The target is the antitoxin PrlF from Escherichia coli.

Target sequence: MPANARSHAVLTTESKVTIRGQTTIPAPVREALKLKPGQDSIHYEILPGGQVFMCRLGDEQEDHTMNAFLRFLDADIQNNPQKTRPFNIQQGKKLVAGMDVNIDDEIGDDE

Starting binder: SPYSEEMREIARVLTIRARRRAREKGYRMSEKRLEEAVLKLMAEGLLSPEEFLRLFEEFIRMLAQ

Modelled complex:
């Protein structure tokens, strides 16, 4: 992920805000956020300096779930402080070779 | 890179499978963060691939309850 999202902008677009504060989310933005008409909502975050981040409502949970998993792992390590797991690279390779995994399925960010 | 190509491949496959499992339960997780965590823990001898799979499944099951 780029450290500064503006420095890597692929496309820019605009939409007018009406006097009642309404705007149409531009089609390229709707496509990039994978919004389903009539079903999805937008999550907004107001940042220091007046910048605003937006995403599909629910997509922000990514960090919450990852943080929860890291806390879960940390608790397991703390409860088993003497455990040492010798890792045999050939055994690991055999394990994953037996899994039904298509490497194309996990294109998340462009990296 | 501080990790071998073989270890990266193992972490990549584990990450893909784990993210698929999480998605099945309605949870999303960063691919990059998860892969880096798996790589670090394996390299430090704190987690084997088999243990990762078991612990991840336990975690997802606990979240879904």

All structures and binding effects described here come from computation rather than measurement.

## Phe59Met

The binder edit Phe59Met makes the modelled interaction far weaker. In helix 3, Phe59 rests against the target's Thr65, Ala68, Phe69 and Phe72. The mutant cannot be placed reliably, but a flexible methionine is probably a poor substitute for a ring beside these aromatics. The starting design remains the current lead.

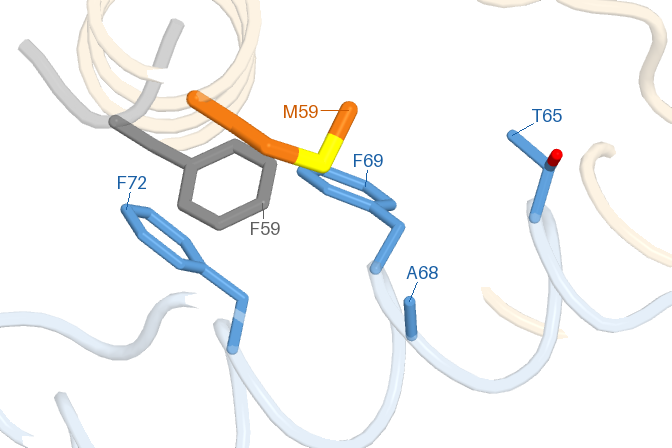
Phe59Met, with the old side chain gray, the new one orange, and target Thr65, Ala68, Phe69 and Phe72 blue. Throughout, dashed lines are the polar contacts of just the one model drawn; the discussion ignores those that don't recur across predictions.

## Glu31Arg

Glu31Arg, in helix 2, leaves predicted binding essentially unchanged. The glutamate has no stable partner, whereas arginine touches the target's Glu106 and forms salt bridges with Asp109 and Asp110. Such pairs on a loop may barely repay the cost of shedding water. The edit is not kept.

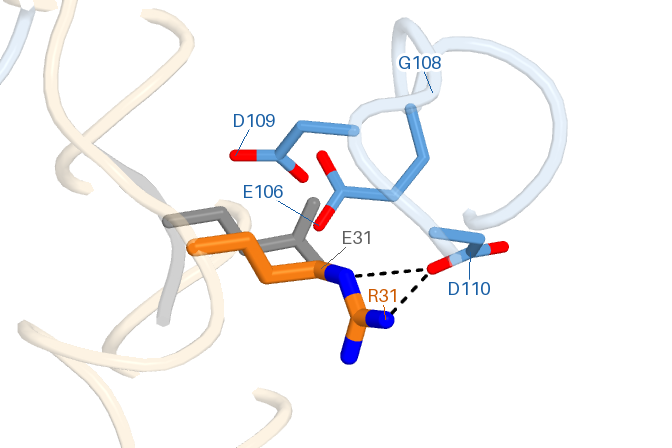
Glu31Arg with target Glu106, Gly108, Asp109 and Asp110.

## Ile10Tyr and Val13Trp

Together, Ile10Tyr and Val13Trp bring a predicted loss. The original helix 1 residues cover a largely hydrophobic target surface that includes Phe87, Val96 and Met99. Bulky rings may not fit there, although the mutant has no dependable pose and neither edit is tested alone.

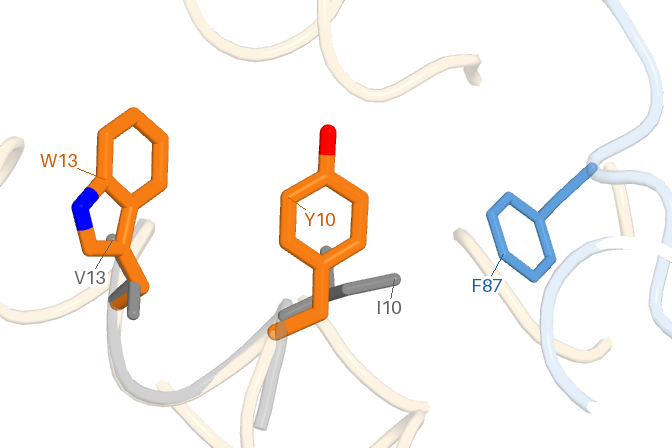
Ile10Tyr and Val13Trp near target Phe87, with the old binder laid onto the new pose.

## Arg19Leu

With Arg19Leu, the modelled interaction holds about level. This helix 1 arginine has no lasting contact, while leucine meets the target's Ile107 and binder Arg23 gains backbone hydrogen bonds nearby. The additions bring no clear benefit, and the current lead stays.

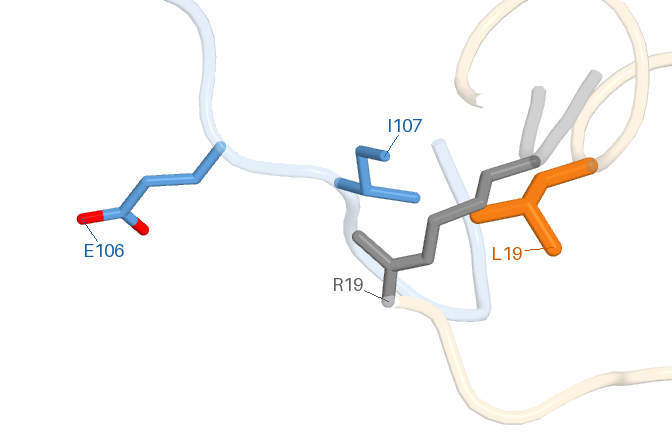
Arg19Leu with target Glu106 and Ile107.

## Leu55Ala

Leu55Ala produces no appreciable predicted change. From helix 3, leucine contacts the target's Phe72, Leu73 and Asp76, which alanine only grazes. New salt bridges from binder Arg19 and Arg20 may compensate, or the leucine may contribute little. The mutant is set aside.

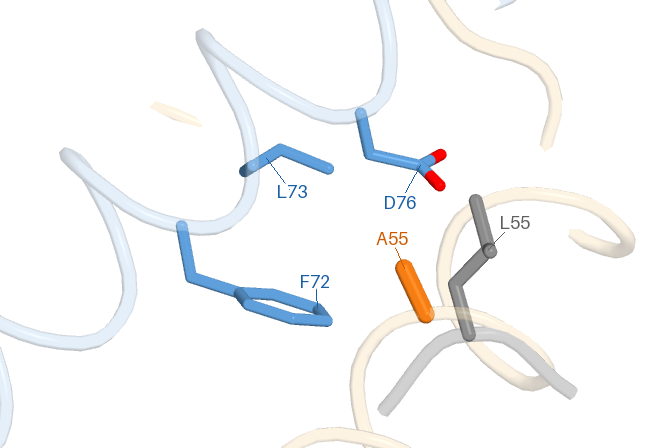
Leu55Ala with target Phe72, Leu73 and Asp76.

## Glu6Met and Pro49Tyr

The pair Glu6Met and Pro49Tyr weakens the modelled interaction. Met6 keeps the target's Ile89 and adds Lys93; Tyr49, in helix 3, keeps Phe87 and adds Gly92 and Leu95. However, binder Ile10 loses target Phe87, Ile89 and Val96, suggesting that the new contacts displace better packing.

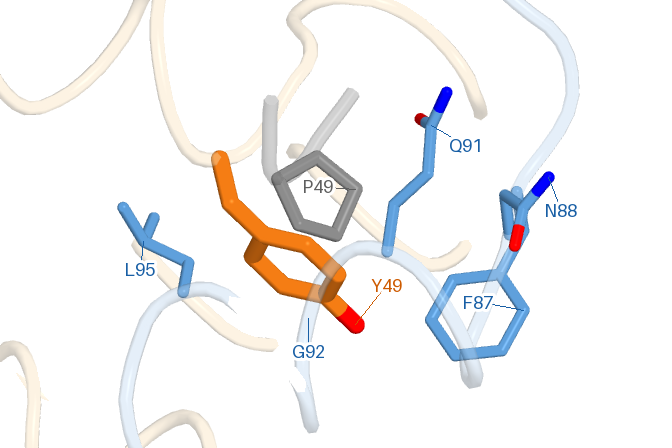
Pro49Tyr with target Phe87, Asn88, Gln91, Gly92 and Leu95.

## Arg33Lys and Leu34Ile

Arg33Lys and Leu34Ile, both in helix 2, give a predicted loss. Lys33 trades a hydrogen bond to the target's Asn67 for a salt bridge with Glu62. Ile34 retains target Met66 but loses Phe69, perhaps because it branches closer to the backbone. Either conservative edit could be responsible.

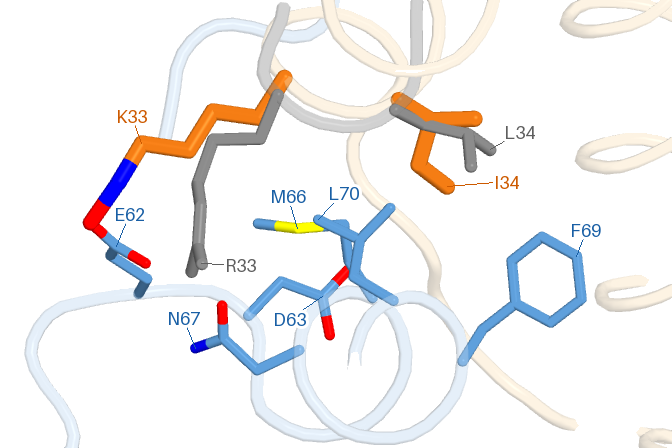
Arg33Lys and Leu34Ile among target residues including Glu62, Met66, Asn67 and Phe69.

## Val13Ile and Arg20Lys

Combining Val13Ile with Arg20Lys makes little predicted difference. Ile13 keeps the target's Val96 and Val101, while the Met99 contact passes to binder Leu14. Lys20 gives up arginine's links to target Asp100 and Asp105, possibly offset by new salt bridges elsewhere on helix 1. Neither edit is retained.

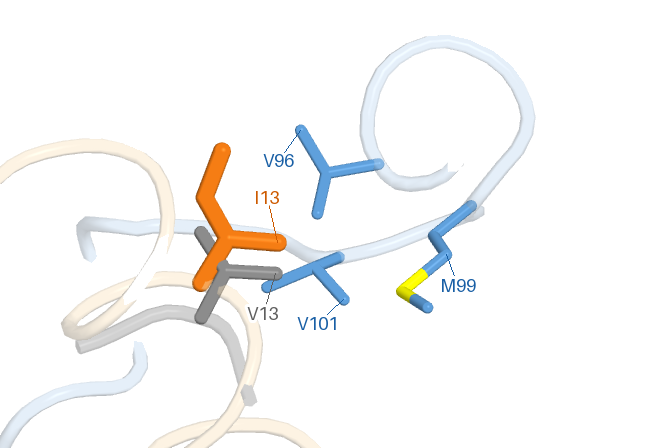
Val13Ile with target Val96, Met99 and Val101.

## Glu6Asp, Val13Ala, Glu31Arg and Glu58Arg

The mutant carrying Glu6Asp, Val13Ala, Glu31Arg and Glu58Arg shows a slight predicted gain and becomes the current lead. Asp6 adds a salt bridge to the target's Lys93, and Arg58 adds one to Asp76 while staying against Phe72. Ala13 retains only target Val96, binder Leu14 picks up Met99, and Arg31 scarcely reaches the target. Better charge matching is a plausible cause, but no single edit can be credited.

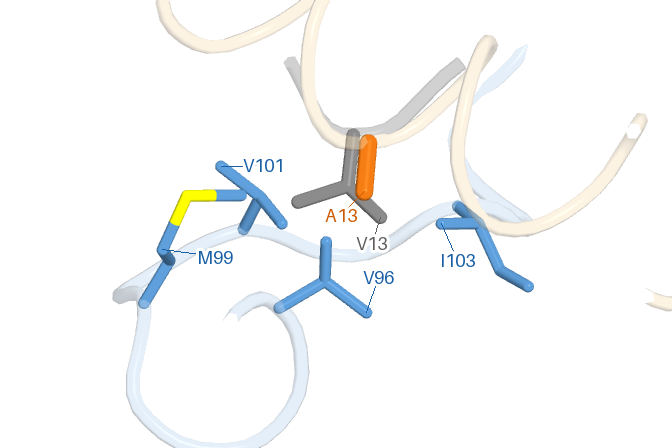
Val13Ala with target Val96, Met99, Val101 and Ile103.

## Arg31Leu, Arg33Trp, Ser48Tyr and Phe56Val

Arg31Leu, Arg33Trp, Ser48Tyr and Phe56Val cause a large predicted loss. In the current lead, Arg31 and loop residue Ser48 are marginal to the interface, whereas Arg33 engages the target's Met66 and Asn67, and Phe56 meets its Phe69. Disturbing this helical patch may explain the result, but no trustworthy pose is available to show it.

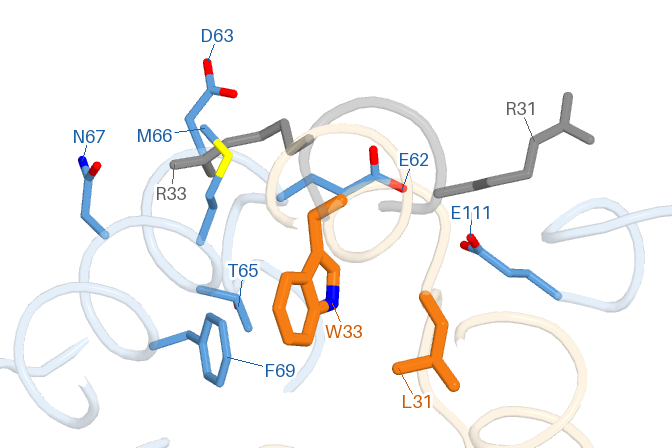
Arg33Trp and Arg31Leu with target residues including Met66, Asn67, Phe69 and Glu111.

## Arg8Ile and Leu41Val

With Arg8Ile and Leu41Val, the modelled interaction gets slightly stronger. Position 8 in helix 1 has no persistent target contact before or after, and Val41 in helix 2 preserves the contact with target Leu73. Binder Leu46 now meets target Ile77, so the smaller valine may let the neighbouring loop settle. Both edits carry forward.

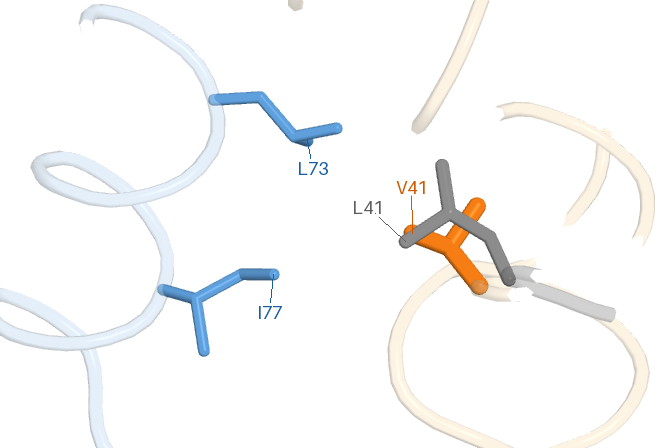
Leu41Val with target Leu73 and Ile77.

## Leu34Trp, Gly45Asp, Leu46Val and Leu55Lys

Leu34Trp, Gly45Asp, Leu46Val and Leu55Lys leave the modelled interaction weaker. Trp34 extends to the target's Asp63 and Thr65, but binder Met29 loses target Met66 and Phe69. In the loop, Asp45 bonds to the target's Phe87 backbone, and Val46 exchanges its Ile77 contact for a backbone hydrogen bond to Thr84. Lys55 pairs with target Asp76 but leaves Phe72. The polar gains seemingly cannot replace the lost hydrophobic contacts.

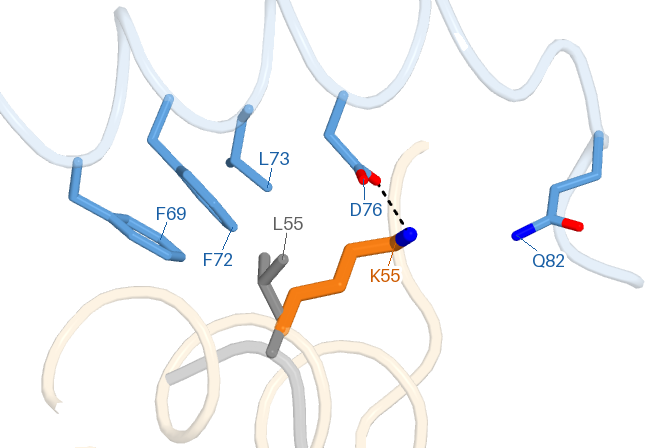
Leu55Lys with target Phe69, Phe72, Leu73, Asp76 and Gln82.

## Ser4Leu and Arg28Tyr

The loop edits Ser4Leu and Arg28Tyr are roughly neutral for predicted binding. Position 4 offers little contact in either form. Tyr28 lies against the target's Gln61 and Glu62, where arginine touched Glu111, apparently an even exchange. The current lead is unchanged.

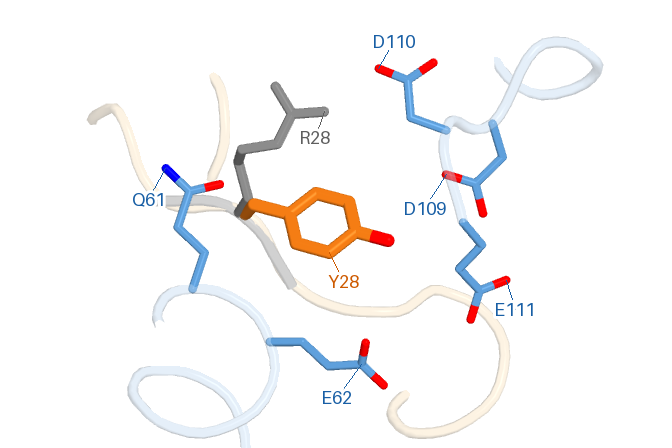
Arg28Tyr with target Gln61, Glu62, Asp109, Asp110 and Glu111.

## Asp6Glu, Ile16Leu, Arg17Ser and Arg58Glu

Asp6Glu, Ile16Leu, Arg17Ser and Arg58Glu add up to a predicted loss. The restored glutamates lack the salt bridges to target Lys93 and Asp76. In helix 1, Leu16 loses target Val101, and Ser17 only brushes Met99. This fits a useful role for those charge pairs, although thinner packing could equally contribute.

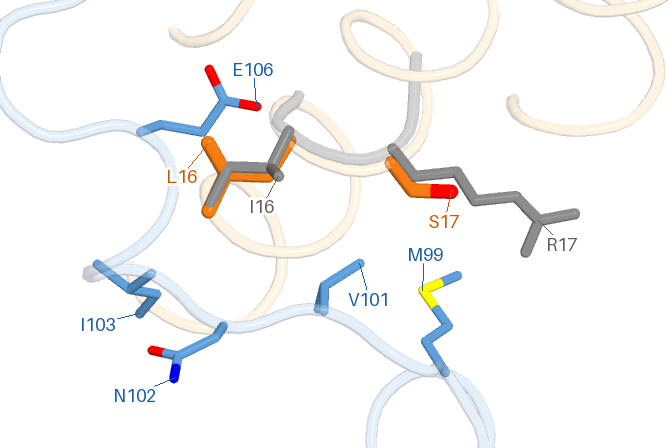
Ile16Leu and Arg17Ser with target Met99, Val101, Asn102, Ile103 and Glu106.

## Arg19Leu in a different background

Made in the current lead, Arg19Leu strengthens the modelled interaction and is kept. Leucine gives up a salt bridge with the target's Asp110 to lie against Ile107. Binder Ile16 also reaches Ile107, and Arg20 pairs with target Asp105. A hydrophobic cluster around Ile107 may help secure this acidic loop. The same edit is neutral in the starting design, so its value appears to depend on the surrounding sequence.

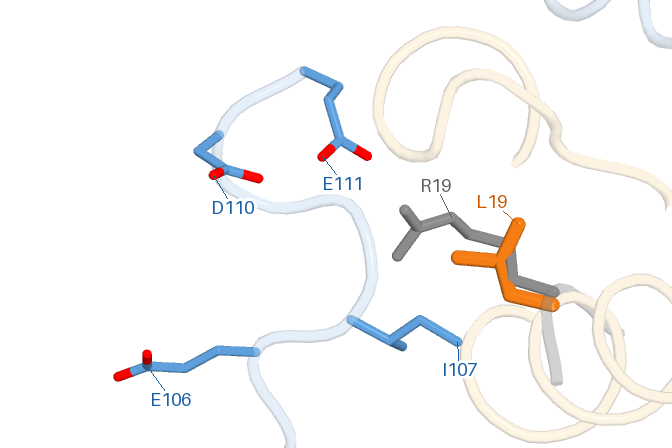
Arg19Leu with target Glu106, Ile107, Asp110 and Glu111.

## Gly45Glu

Gly45Glu results in a predicted loss. The glycine, between helices 2 and 3, forms a backbone-to-backbone hydrogen bond with the target's Arg85. Glutamate instead touches Arg85 and Pro86 and bonds to the Phe87 backbone. Glycine probably permits a close main-chain approach that is worth more than these replacements.

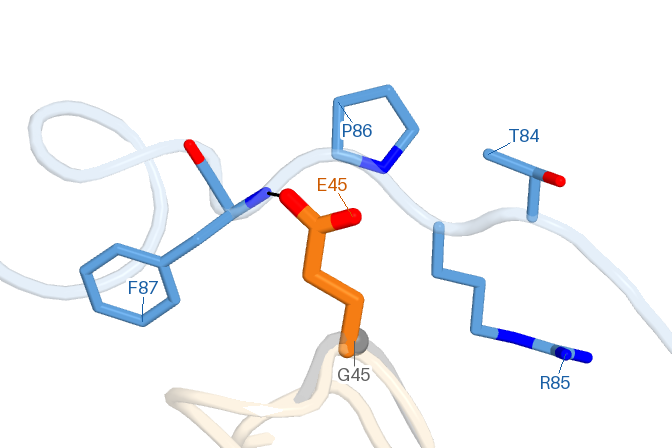
Gly45Glu with target Thr84, Arg85, Pro86 and Phe87.

## Arg17Met, Arg20Asn, Glu51Tyr and Phe52Val

After Arg17Met, Arg20Asn, Glu51Tyr and Phe52Val, the modelled interaction is much weaker. Met17 preserves the contact with target Met99, but Asn20 loses Asp105 and Ile107. Tyr51 trades a salt bridge with target Arg85 for hydrogen bonds to Asp76 and Gln82, and Val52 falls short of Phe69. Lost charge pairing and aromatic packing may both matter.

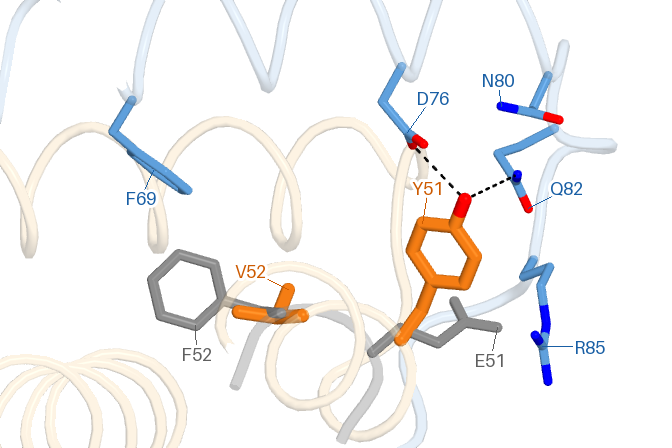
Glu51Tyr and Phe52Val with target Phe69, Asp76, Asn80, Gln82 and Arg85.

## Ile10Asp, Arg12Val, Ser30Lys and Met42Ile

Ile10Asp, Arg12Val, Ser30Lys and Met42Ile lead to a large predicted loss. The binder shifts, and positions 10, 12 and 42 lose their target partners, including Phe87, Val96 and Ile103. Lys30 gains a salt bridge with target Asp63, while Asp6 loses its own with Lys93. A charge in Ile10's hydrophobic site is a likely cause, though it is not isolated.

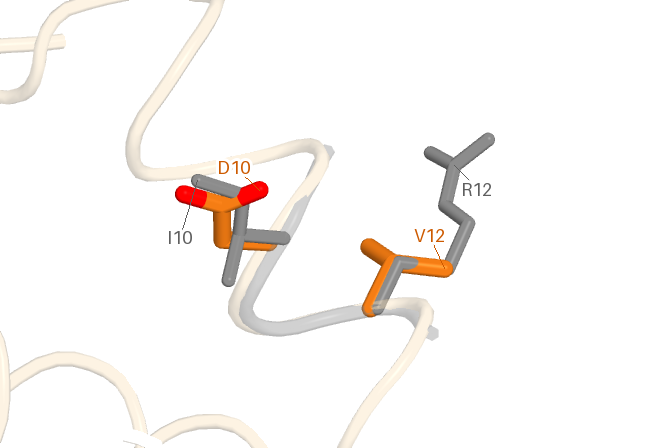
Ile10Asp and Arg12Val, with the old binder laid onto the new pose and no target residue near enough to draw.

## What the predictions favor

The best design carries Glu6Asp, Arg8Ile, Val13Ala, Arg19Leu, Glu31Arg, Leu41Val and Glu58Arg. Its predicted gain over the start is large, and its interface is modelled with moderate confidence.

Final binder: SPYSEDMIEIARALTIRALRRAREKGYRMSRKRLEEAVLKVMAEGLLSPEEFLRLFERFIRMLAQ

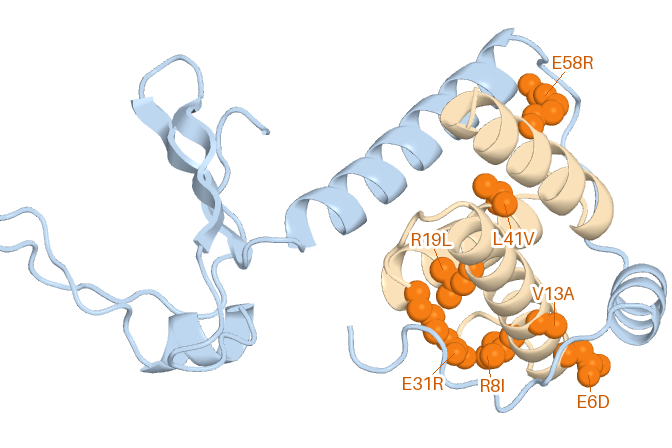
The final complex, with the target pale blue, the binder pale orange and side chains that differ from the start as orange spheres.

The predictions favor aromatic binder residues at 52, 56 and 59, supported by Met29 and Leu34, against the target helix bearing Phe69 and Phe72. Hydrophobic Ile10 and Met42 suit the target's Phe87, while Ile16 and Leu19 suit its Ile107. Glycine at binder position 45 preserves the backbone bond to target Arg85.

Around these patches, the favored design matches charges: binder Asp6 and Glu51 with target Lys93 and Arg85, and binder Arg20, Arg31, Arg33 and Arg58 with target Asp105, Asp109, Asp63 and Asp76.

Single edits argue against methionine at 59 and glutamate at 45. Combined edits caution, less directly, against charge at 10, bulky rings at 10 and 13, replacing Leu34, and shrinking Phe52 or Phe56. Extra salt bridges alone do not ensure a predicted gain, and new contacts tend not to help when they cost established hydrophobic packing.